# Designing a nanobody against a tail fiber assembly protein

The target is a tail fiber assembly protein from Enterobacteriaceae.

Target sequence: MKYYFLDGAFYIDGLNNHIPDNAIEISSDEYHRLFDGQANGKIISAGNDGHPVLQEPIGLTREEEVARGEQKKQSLIDSAMQSISVLQMKLLAGRMLTDAETTRLNAVLDYIDAVQVIDTSTAPDINWPDFPVV

Starting nanobody, numbered sequentially rather than by an antibody scheme: EVQLVESGGGLVQPGGSLRLSCAASGYTGSIILAGWYRQAPGKGREFVAAIDSGGNAHYADSVKGRFTISRDNSKNTVYLQMNSLRAEDTAVYYCAALARGEGFYSYWGQGTQVTVSS

Every structure and binding outcome here is a computed prediction, and none comes from an experiment.

## Round 1: Glutamate in place of Arg100, tyrosine in place of Phe104

Are these two changes in the binder's CDR3 loop good or bad for predicted binding? Very bad. Arg100 forms salt bridges with the target's Asp110 and Asp113, hydrogen-bonds to its Asn106, backbone included, and lies against Asn106 and Leu109. The binder's Phe104 nestles among the target's Leu91, Leu105, Asn106 and Leu109.

The variant has no reliable pose, so its contacts are unknown. Glutamate would bring negative charge to two aspartates, and tyrosine would add a hydroxyl to a largely greasy patch. Either could hurt, and this round cannot separate them.

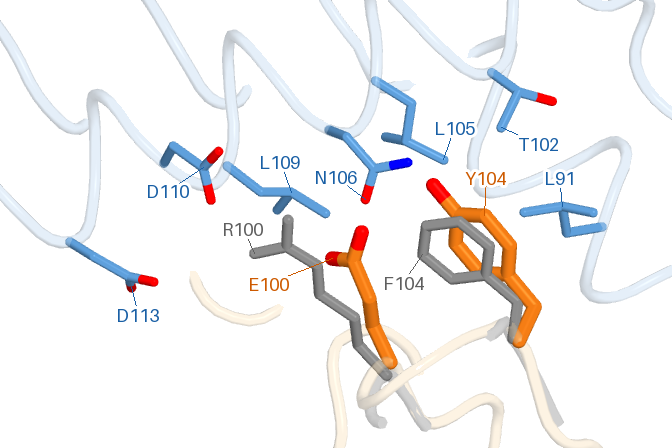
Glutamate in place of Arg100 and tyrosine in place of Phe104, overlaid on the earlier pose near the target's Leu91, Leu105, Asp110 and Asp113, with old side chains gray, new ones orange and target residues blue. Throughout, dashed lines are the polar contacts of just the one model drawn; a bond that most other predictions lack is treated as absent in the text.

## Round 2: Serine in place of Arg100

True or false: serine at binder position 100 would raise predicted affinity? False; it falls sharply, and the binder finds no dependable placement. Serine is short and neutral, so it would not repel the target's Asp110 and Asp113, but neither can it form salt bridges with them. Losing arginine's reach and charge appears to be damaging enough.

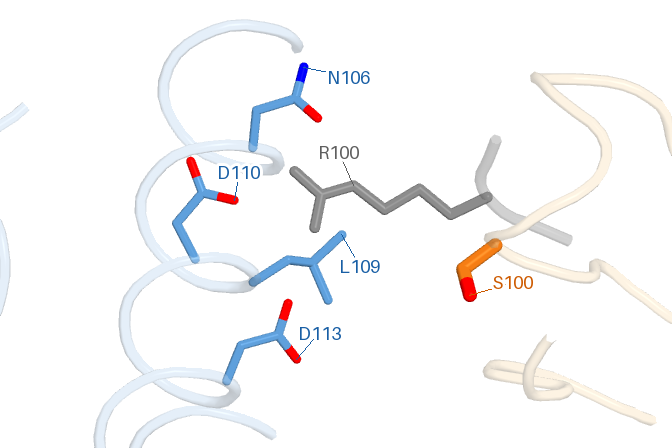
Serine in place of Arg100, overlaid on the earlier pose near the target's Asn106, Asp110 and Asp113.

## Round 3: Tyrosine in place of Asp52

Is the binder predicted to bind better with tyrosine at this CDR2 position? No, worse. Asp52 only grazes the target's Met81, Ser85 and Gln88, and the variant's pose is uncertain. Such light contacts do not explain the loss, though a large ring may crowd the site or disturb the loop.

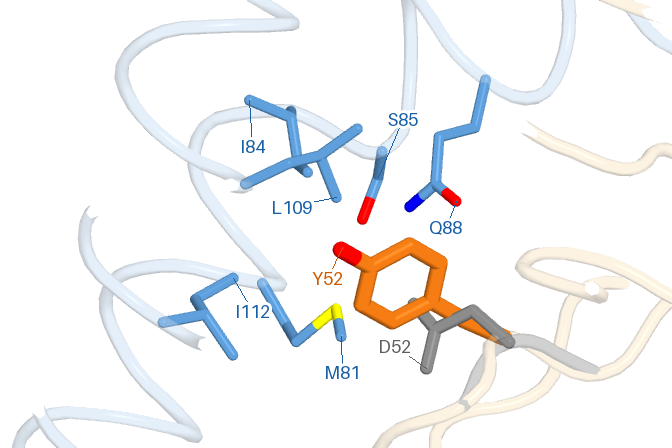
Tyrosine in place of Asp52, overlaid on the earlier pose near the target's Met81, Ser85 and Gln88.

## Round 4: Valine in place of Ile32, threonine in place of Asp52

Is this pair good or bad for modelled binding? Bad. The binder's Ile32, in CDR1, rests on the target's Gln88, and the shorter valine might reach it less well, though no trustworthy pose emerges to check. Both a large and a small replacement for Asp52 have now appeared in poorer designs. The aspartate may help shape CDR2, but here the valine could equally be responsible.

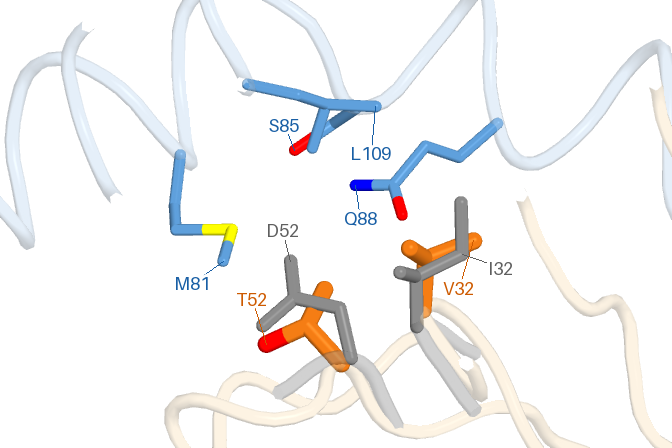
Valine in place of Ile32 and threonine in place of Asp52, overlaid on the earlier pose near the target's Met81, Ser85 and Gln88.

## Round 5: Tyrosine in place of Leu33, glutamate in place of Leu98

True or false: these changes would strengthen computed binding? False; it weakens greatly, leaving no settled pose. The binder's Leu33, in CDR1, presses against the target's Gln88, Met89 and Leu92, while its Leu98, in CDR3, meets Gln88 and Leu91. This surface is mostly hydrophobic. A rigid tyrosine may not fit it, and burying a charged glutamate is usually costly, but the blame cannot be divided.

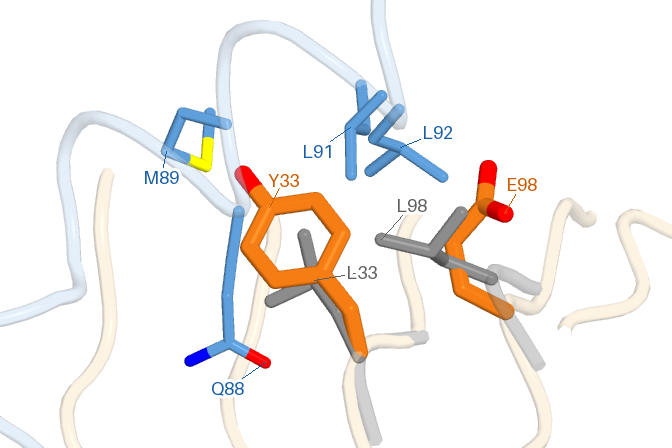
Tyrosine in place of Leu33 and glutamate in place of Leu98, overlaid on the earlier pose near the target's Gln88, Met89, Leu91 and Leu92.

## Round 6: Leucine in place of Ala50, phenylalanine in place of Ser53

Should we expect better binding with these two CDR2 changes? No, the prediction is worse. The binder's Ala50 already sits against the target's Met89, and its Ser53 just brushes Met81. Both replacements add bulk, and the variant cannot be placed with confidence. Crowding at either site is a plausible cause.

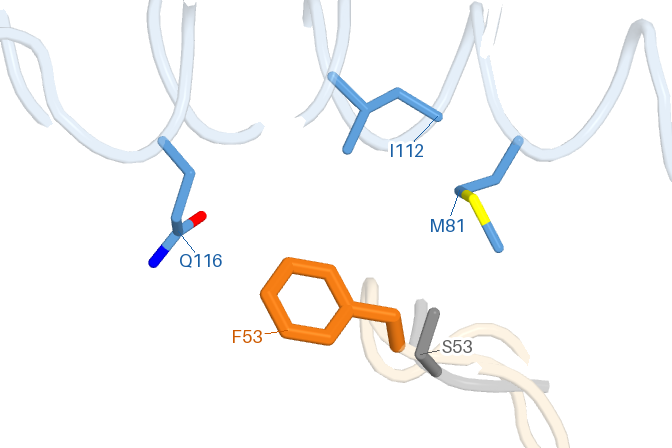
Phenylalanine in place of Ser53, with the target's Met81, Ile112 and Gln116.

## Round 7: Leucine in place of Ser53, glutamine in place of Asn56

Are these CDR2 changes good or bad for predicted binding? Neither. The binder's Leu53 settles onto the target's Met81, which serine hardly reached, while its Gln56 skims Met81 and Gln82 just as asparagine did. An added hydrophobic contact does not guarantee a gain, and the starting nanobody remains the best design so far.

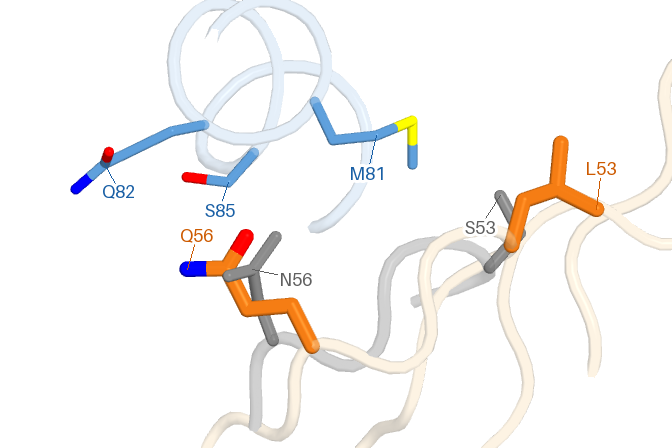
Leucine in place of Ser53 and glutamine in place of Asn56, with the target's Met81, Gln82 and Ser85.

## Round 8: Threonine in place of Ser106

True or false: threonine at this CDR3 position would boost predicted affinity? True, it goes up. The binder's Ser106 has no lasting contact with the target, whereas Thr106 hydrogen-bonds to the backbone of the target's Leu91. Both residues carry a hydroxyl, but threonine's extra methyl group may hold it in a more useful orientation. Thr106 is carried forward in the best design so far.

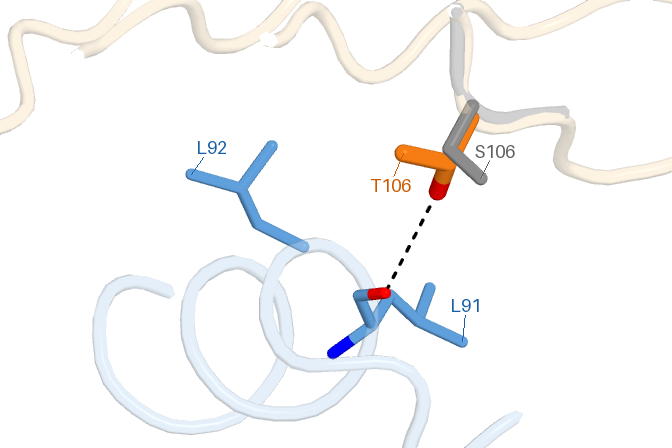
Threonine in place of Ser106, with the target's Leu91 and Leu92.

## Round 9: Glutamine in place of Arg100

Does the binder do better in the prediction with glutamine at position 100? No, far worse than the best design so far, and its pose becomes unreliable. Glutamine is fairly long and could in principle hydrogen-bond to the target's Asn106, as arginine does. It has no positive charge to offer Asp110 and Asp113, however, which suggests that polarity alone is insufficient.

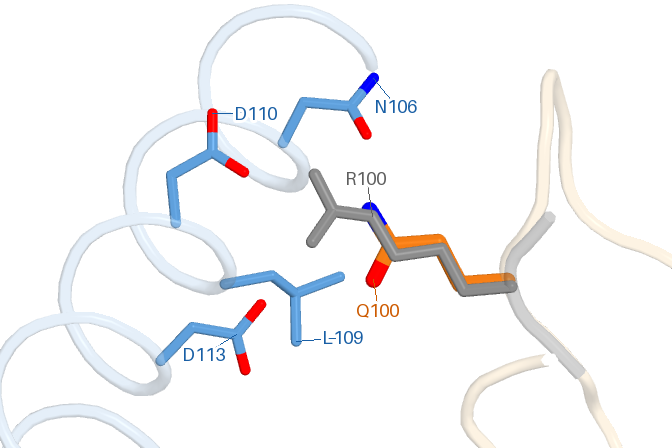
Glutamine in place of Arg100, overlaid on the earlier pose near the target's Asn106, Asp110 and Asp113.

## Round 10: Valine in place of Arg100

Is valine here good or bad for computed binding? Very bad, with no convincing pose. The binder's arginine lies along the target's Leu109, a neighbor that might suit a hydrophobic residue. But valine is short, and its side chain can make neither hydrogen bonds nor salt bridges, so it probably gives up much more than it offers.

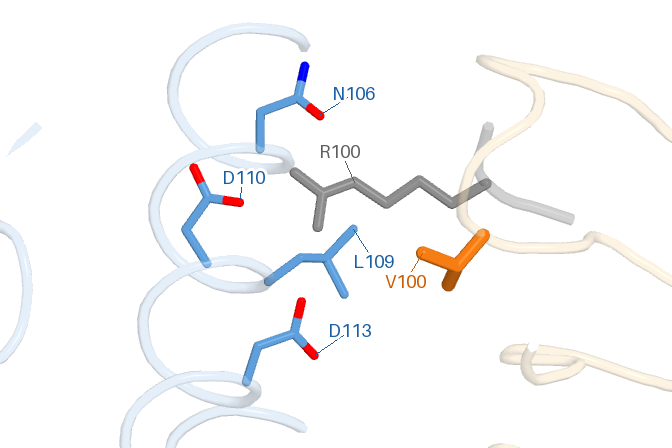
Valine in place of Arg100, overlaid on the earlier pose near the target's Leu109, Asp110 and Asp113.

## Round 11: Tyrosine in place of Arg100

True or false: tyrosine at binder position 100 would improve modelled affinity? False; it drops steeply, and again no pose is dependable. Tyrosine offers size and a hydrogen-bonding tip, yet these do not stand in for arginine. Every replacement tried here lacks a positive charge, so the salt bridges to the target's Asp110 and Asp113 are the likeliest common loss.

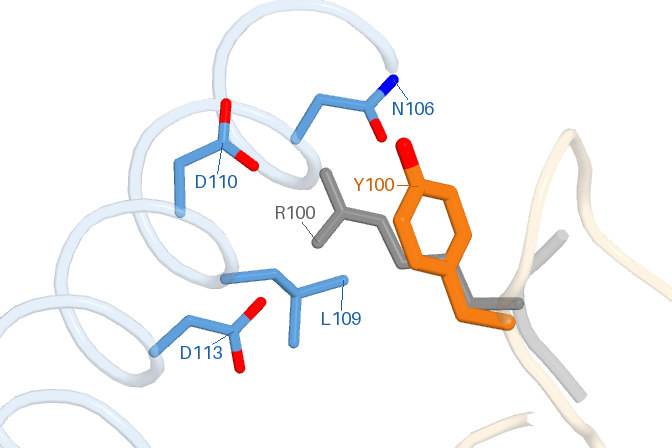
Tyrosine in place of Arg100, overlaid on the earlier pose near the target's Asn106, Leu109, Asp110 and Asp113.

## Round 12: Glycine in place of Ser53, aspartate in place of Thr106

Is the binder expected to bind better with this pair? No, much worse, and its placement is uncertain. The binder's Thr106 hydrogen-bonds to the backbone of the target's Leu91, probably to a carbonyl oxygen, to which a charged aspartate could not donate. Glycine at binder position 53 would lose only a faint touch on the target's Met81, but might loosen CDR2. Either change could contribute.

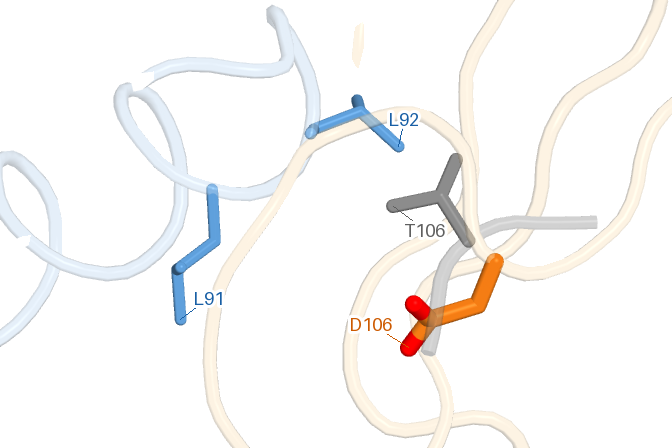
Aspartate in place of Thr106, overlaid on the earlier pose near the target's Leu91 and Leu92.

## Round 13: Methionine in place of Leu33, phenylalanine in place of His58

Are these changes, in CDR1 and CDR2, good or bad for predicted binding? Good. The binder's Met33 keeps leucine's contacts with the target's Gln88, Met89 and Leu92. Its Phe58 leans on the target's Ser85, whereas histidine leaned on Met89.

Nearby residues gain too. The binder's framework Tyr37 now touches the target's Ala93 and hydrogen-bonds to its backbone, and the binder's Leu98 reaches the target's Leu92. A flexible methionine and a less polar ring may let the surfaces settle closer, though neither can take the credit alone. Both join the best design so far.

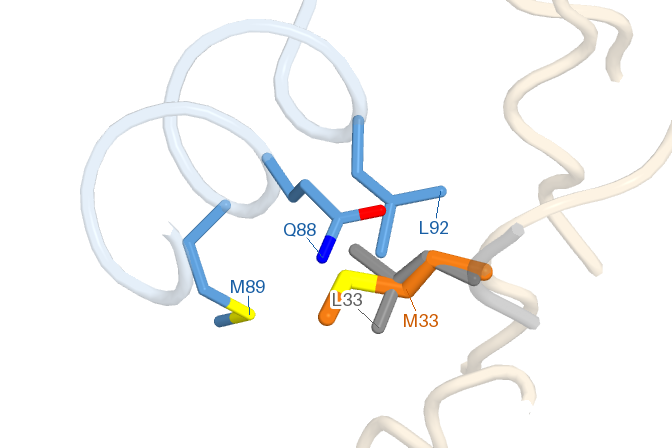
Methionine in place of Leu33, with the target's Gln88, Met89 and Leu92.

## Round 14: Threonine in place of Ser53

True or false: threonine at binder position 53 would raise computed affinity? False; it stays about level. Threonine, like serine, makes only glancing contact with the target's Met81, so the added methyl group seems to find little to do. Ser53 stays.

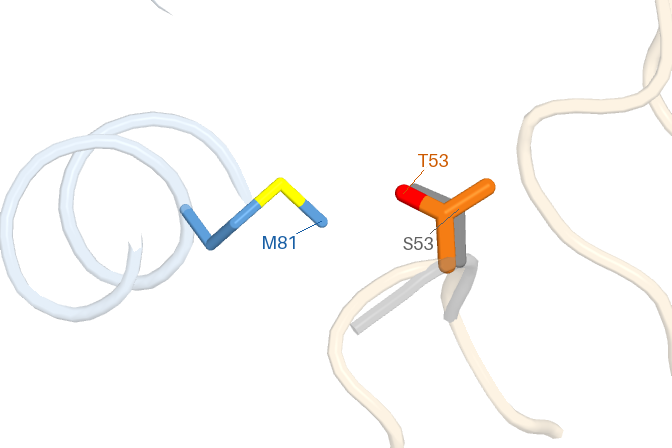
Threonine in place of Ser53, with the target's Met81.

## Round 15: Asparagine in place of Thr106

Is binding predicted to be better with asparagine at binder position 106? No, about the same. In the best design so far, Thr106 hydrogen-bonds to the backbone of the target's Leu91 and also rests on Leu92. Asparagine trades these contacts for a hydrogen bond to the Leu92 backbone. One backbone bond apparently serves about as well as the other, and threonine is retained.

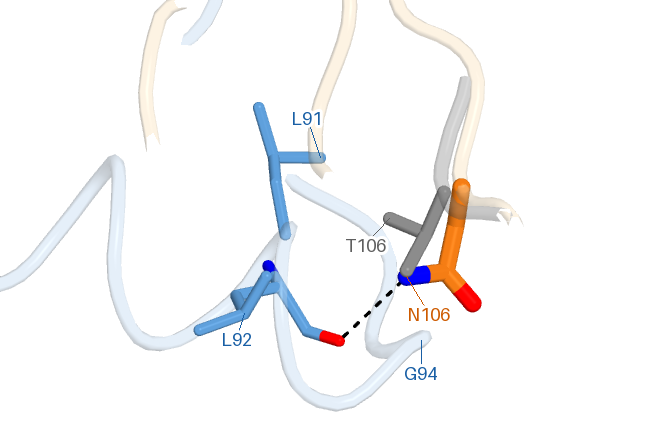
Asparagine in place of Thr106, with the target's Leu91, Leu92 and Gly94.

## Round 16: Isoleucine in place of Gly54, serine in place of Asn56

Are these CDR2 changes good or bad for modelled binding? Good. The binder's Gly54 scarcely reaches the target's Met81, but Ile54 lies against both Ile77 and Met81. At binder position 56, serine gives up asparagine's slight touch on Met81 and makes no persistent contact. The new hydrophobic packing is a plausible source of the gain, although the changes are not tested apart. Both are carried forward.

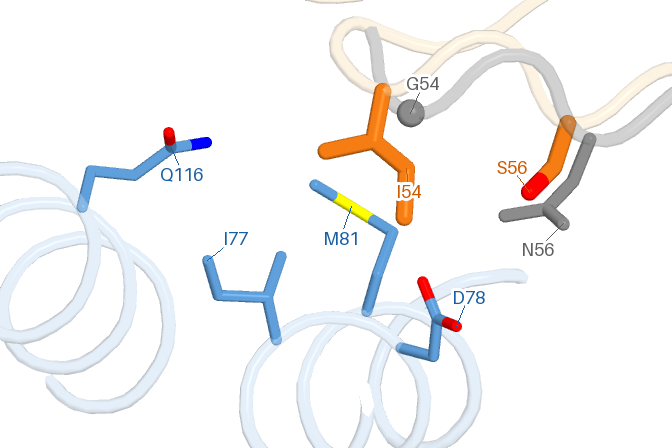
Isoleucine in place of Gly54 and serine in place of Asn56, with the target's Ile77, Asp78 and Met81.

## Round 17: Arginine in place of Gly35, phenylalanine in place of Ile54

True or false: this pair would boost predicted affinity? False; it falls a long way, and no credible pose remains. The binder's Gly35, in CDR1, lies just within reach of the target's Leu92, so arginine would push a long, charged side chain toward a hydrophobic contact. Phenylalanine might also fit the target's Ile77 and Met81 less well than isoleucine does. We cannot tell which matters more, and neither change is kept.

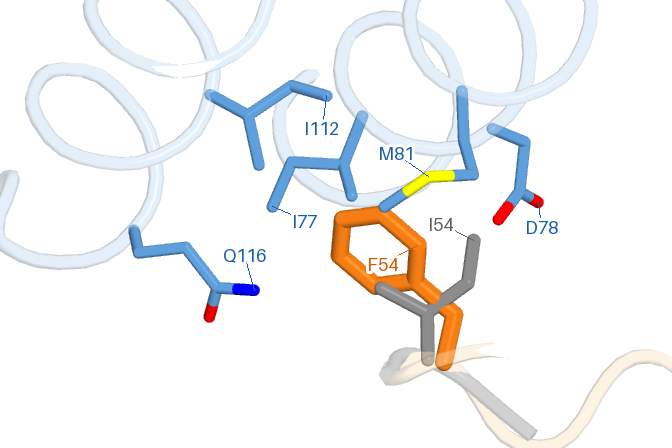
Phenylalanine in place of Ile54, overlaid on the earlier pose near the target's Ile77 and Met81.

## The final design

The best design overall comes from round 16 and differs from the start by Met33, Ile54, Ser56, Phe58 and Thr106. Its predicted binding is far better than the starting nanobody's, and its interface is modelled with confidence.

Final sequence: EVQLVESGGGLVQPGGSLRLSCAASGYTGSIIMAGWYRQAPGKGREFVAAIDSIGSAFYADSVKGRFTISRDNSKNTVYLQMNSLRAEDTAVYYCAALARGEGFYTYWGQGTQVTVSS

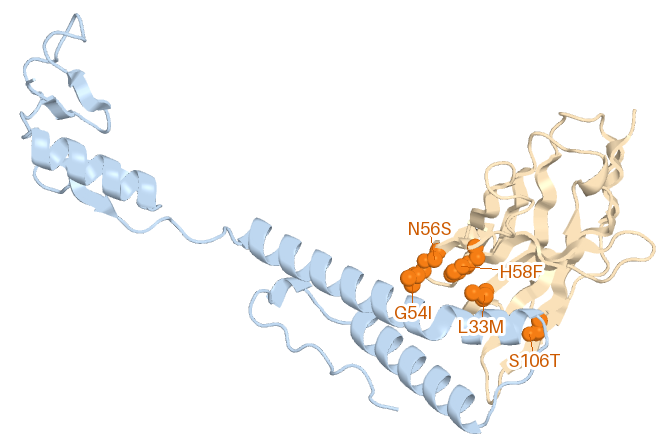
The whole final complex, with the target pale blue, the binder pale orange and the side chains that differ from the start as orange spheres.

## What does this target want from a binder?

The predictions favor a binder that covers a hydrophobic stretch of the target's helices and pairs with the acidic spot beside it. The clearest preference is for arginine at binder position 100, bonding to the target's Asn106, Asp110 and Asp113. Every neutral replacement tried there is heavily penalized.

Around the target's Gln88, Met89, Leu91 and Leu92, the favored design places nonpolar side chains: Met33, Phe47, Ala50, Ala96 and Leu98. The binder's Phe104 extends this cover to the target's Leu105 and Leu109, its Phe58 rests on Ser85, and its Ile54 covers Ile77 and Met81. Neutral hydrogen-bonding groups suit the exposed target backbone nearby, with the binder's Tyr37 reaching Ala93 and threonine or asparagine at binder position 106 reaching Leu91 or Leu92.

The predictions also favor keeping the binder's Asp52, which ends up against the target's Met81, while binder positions 53 and 56 tolerate some variety. They argue against new charges at binder positions 35, 98 and 106, and against extra bulk at 35 and 50 or rings at 33, 53 and 54, although these warnings all rest on paired changes.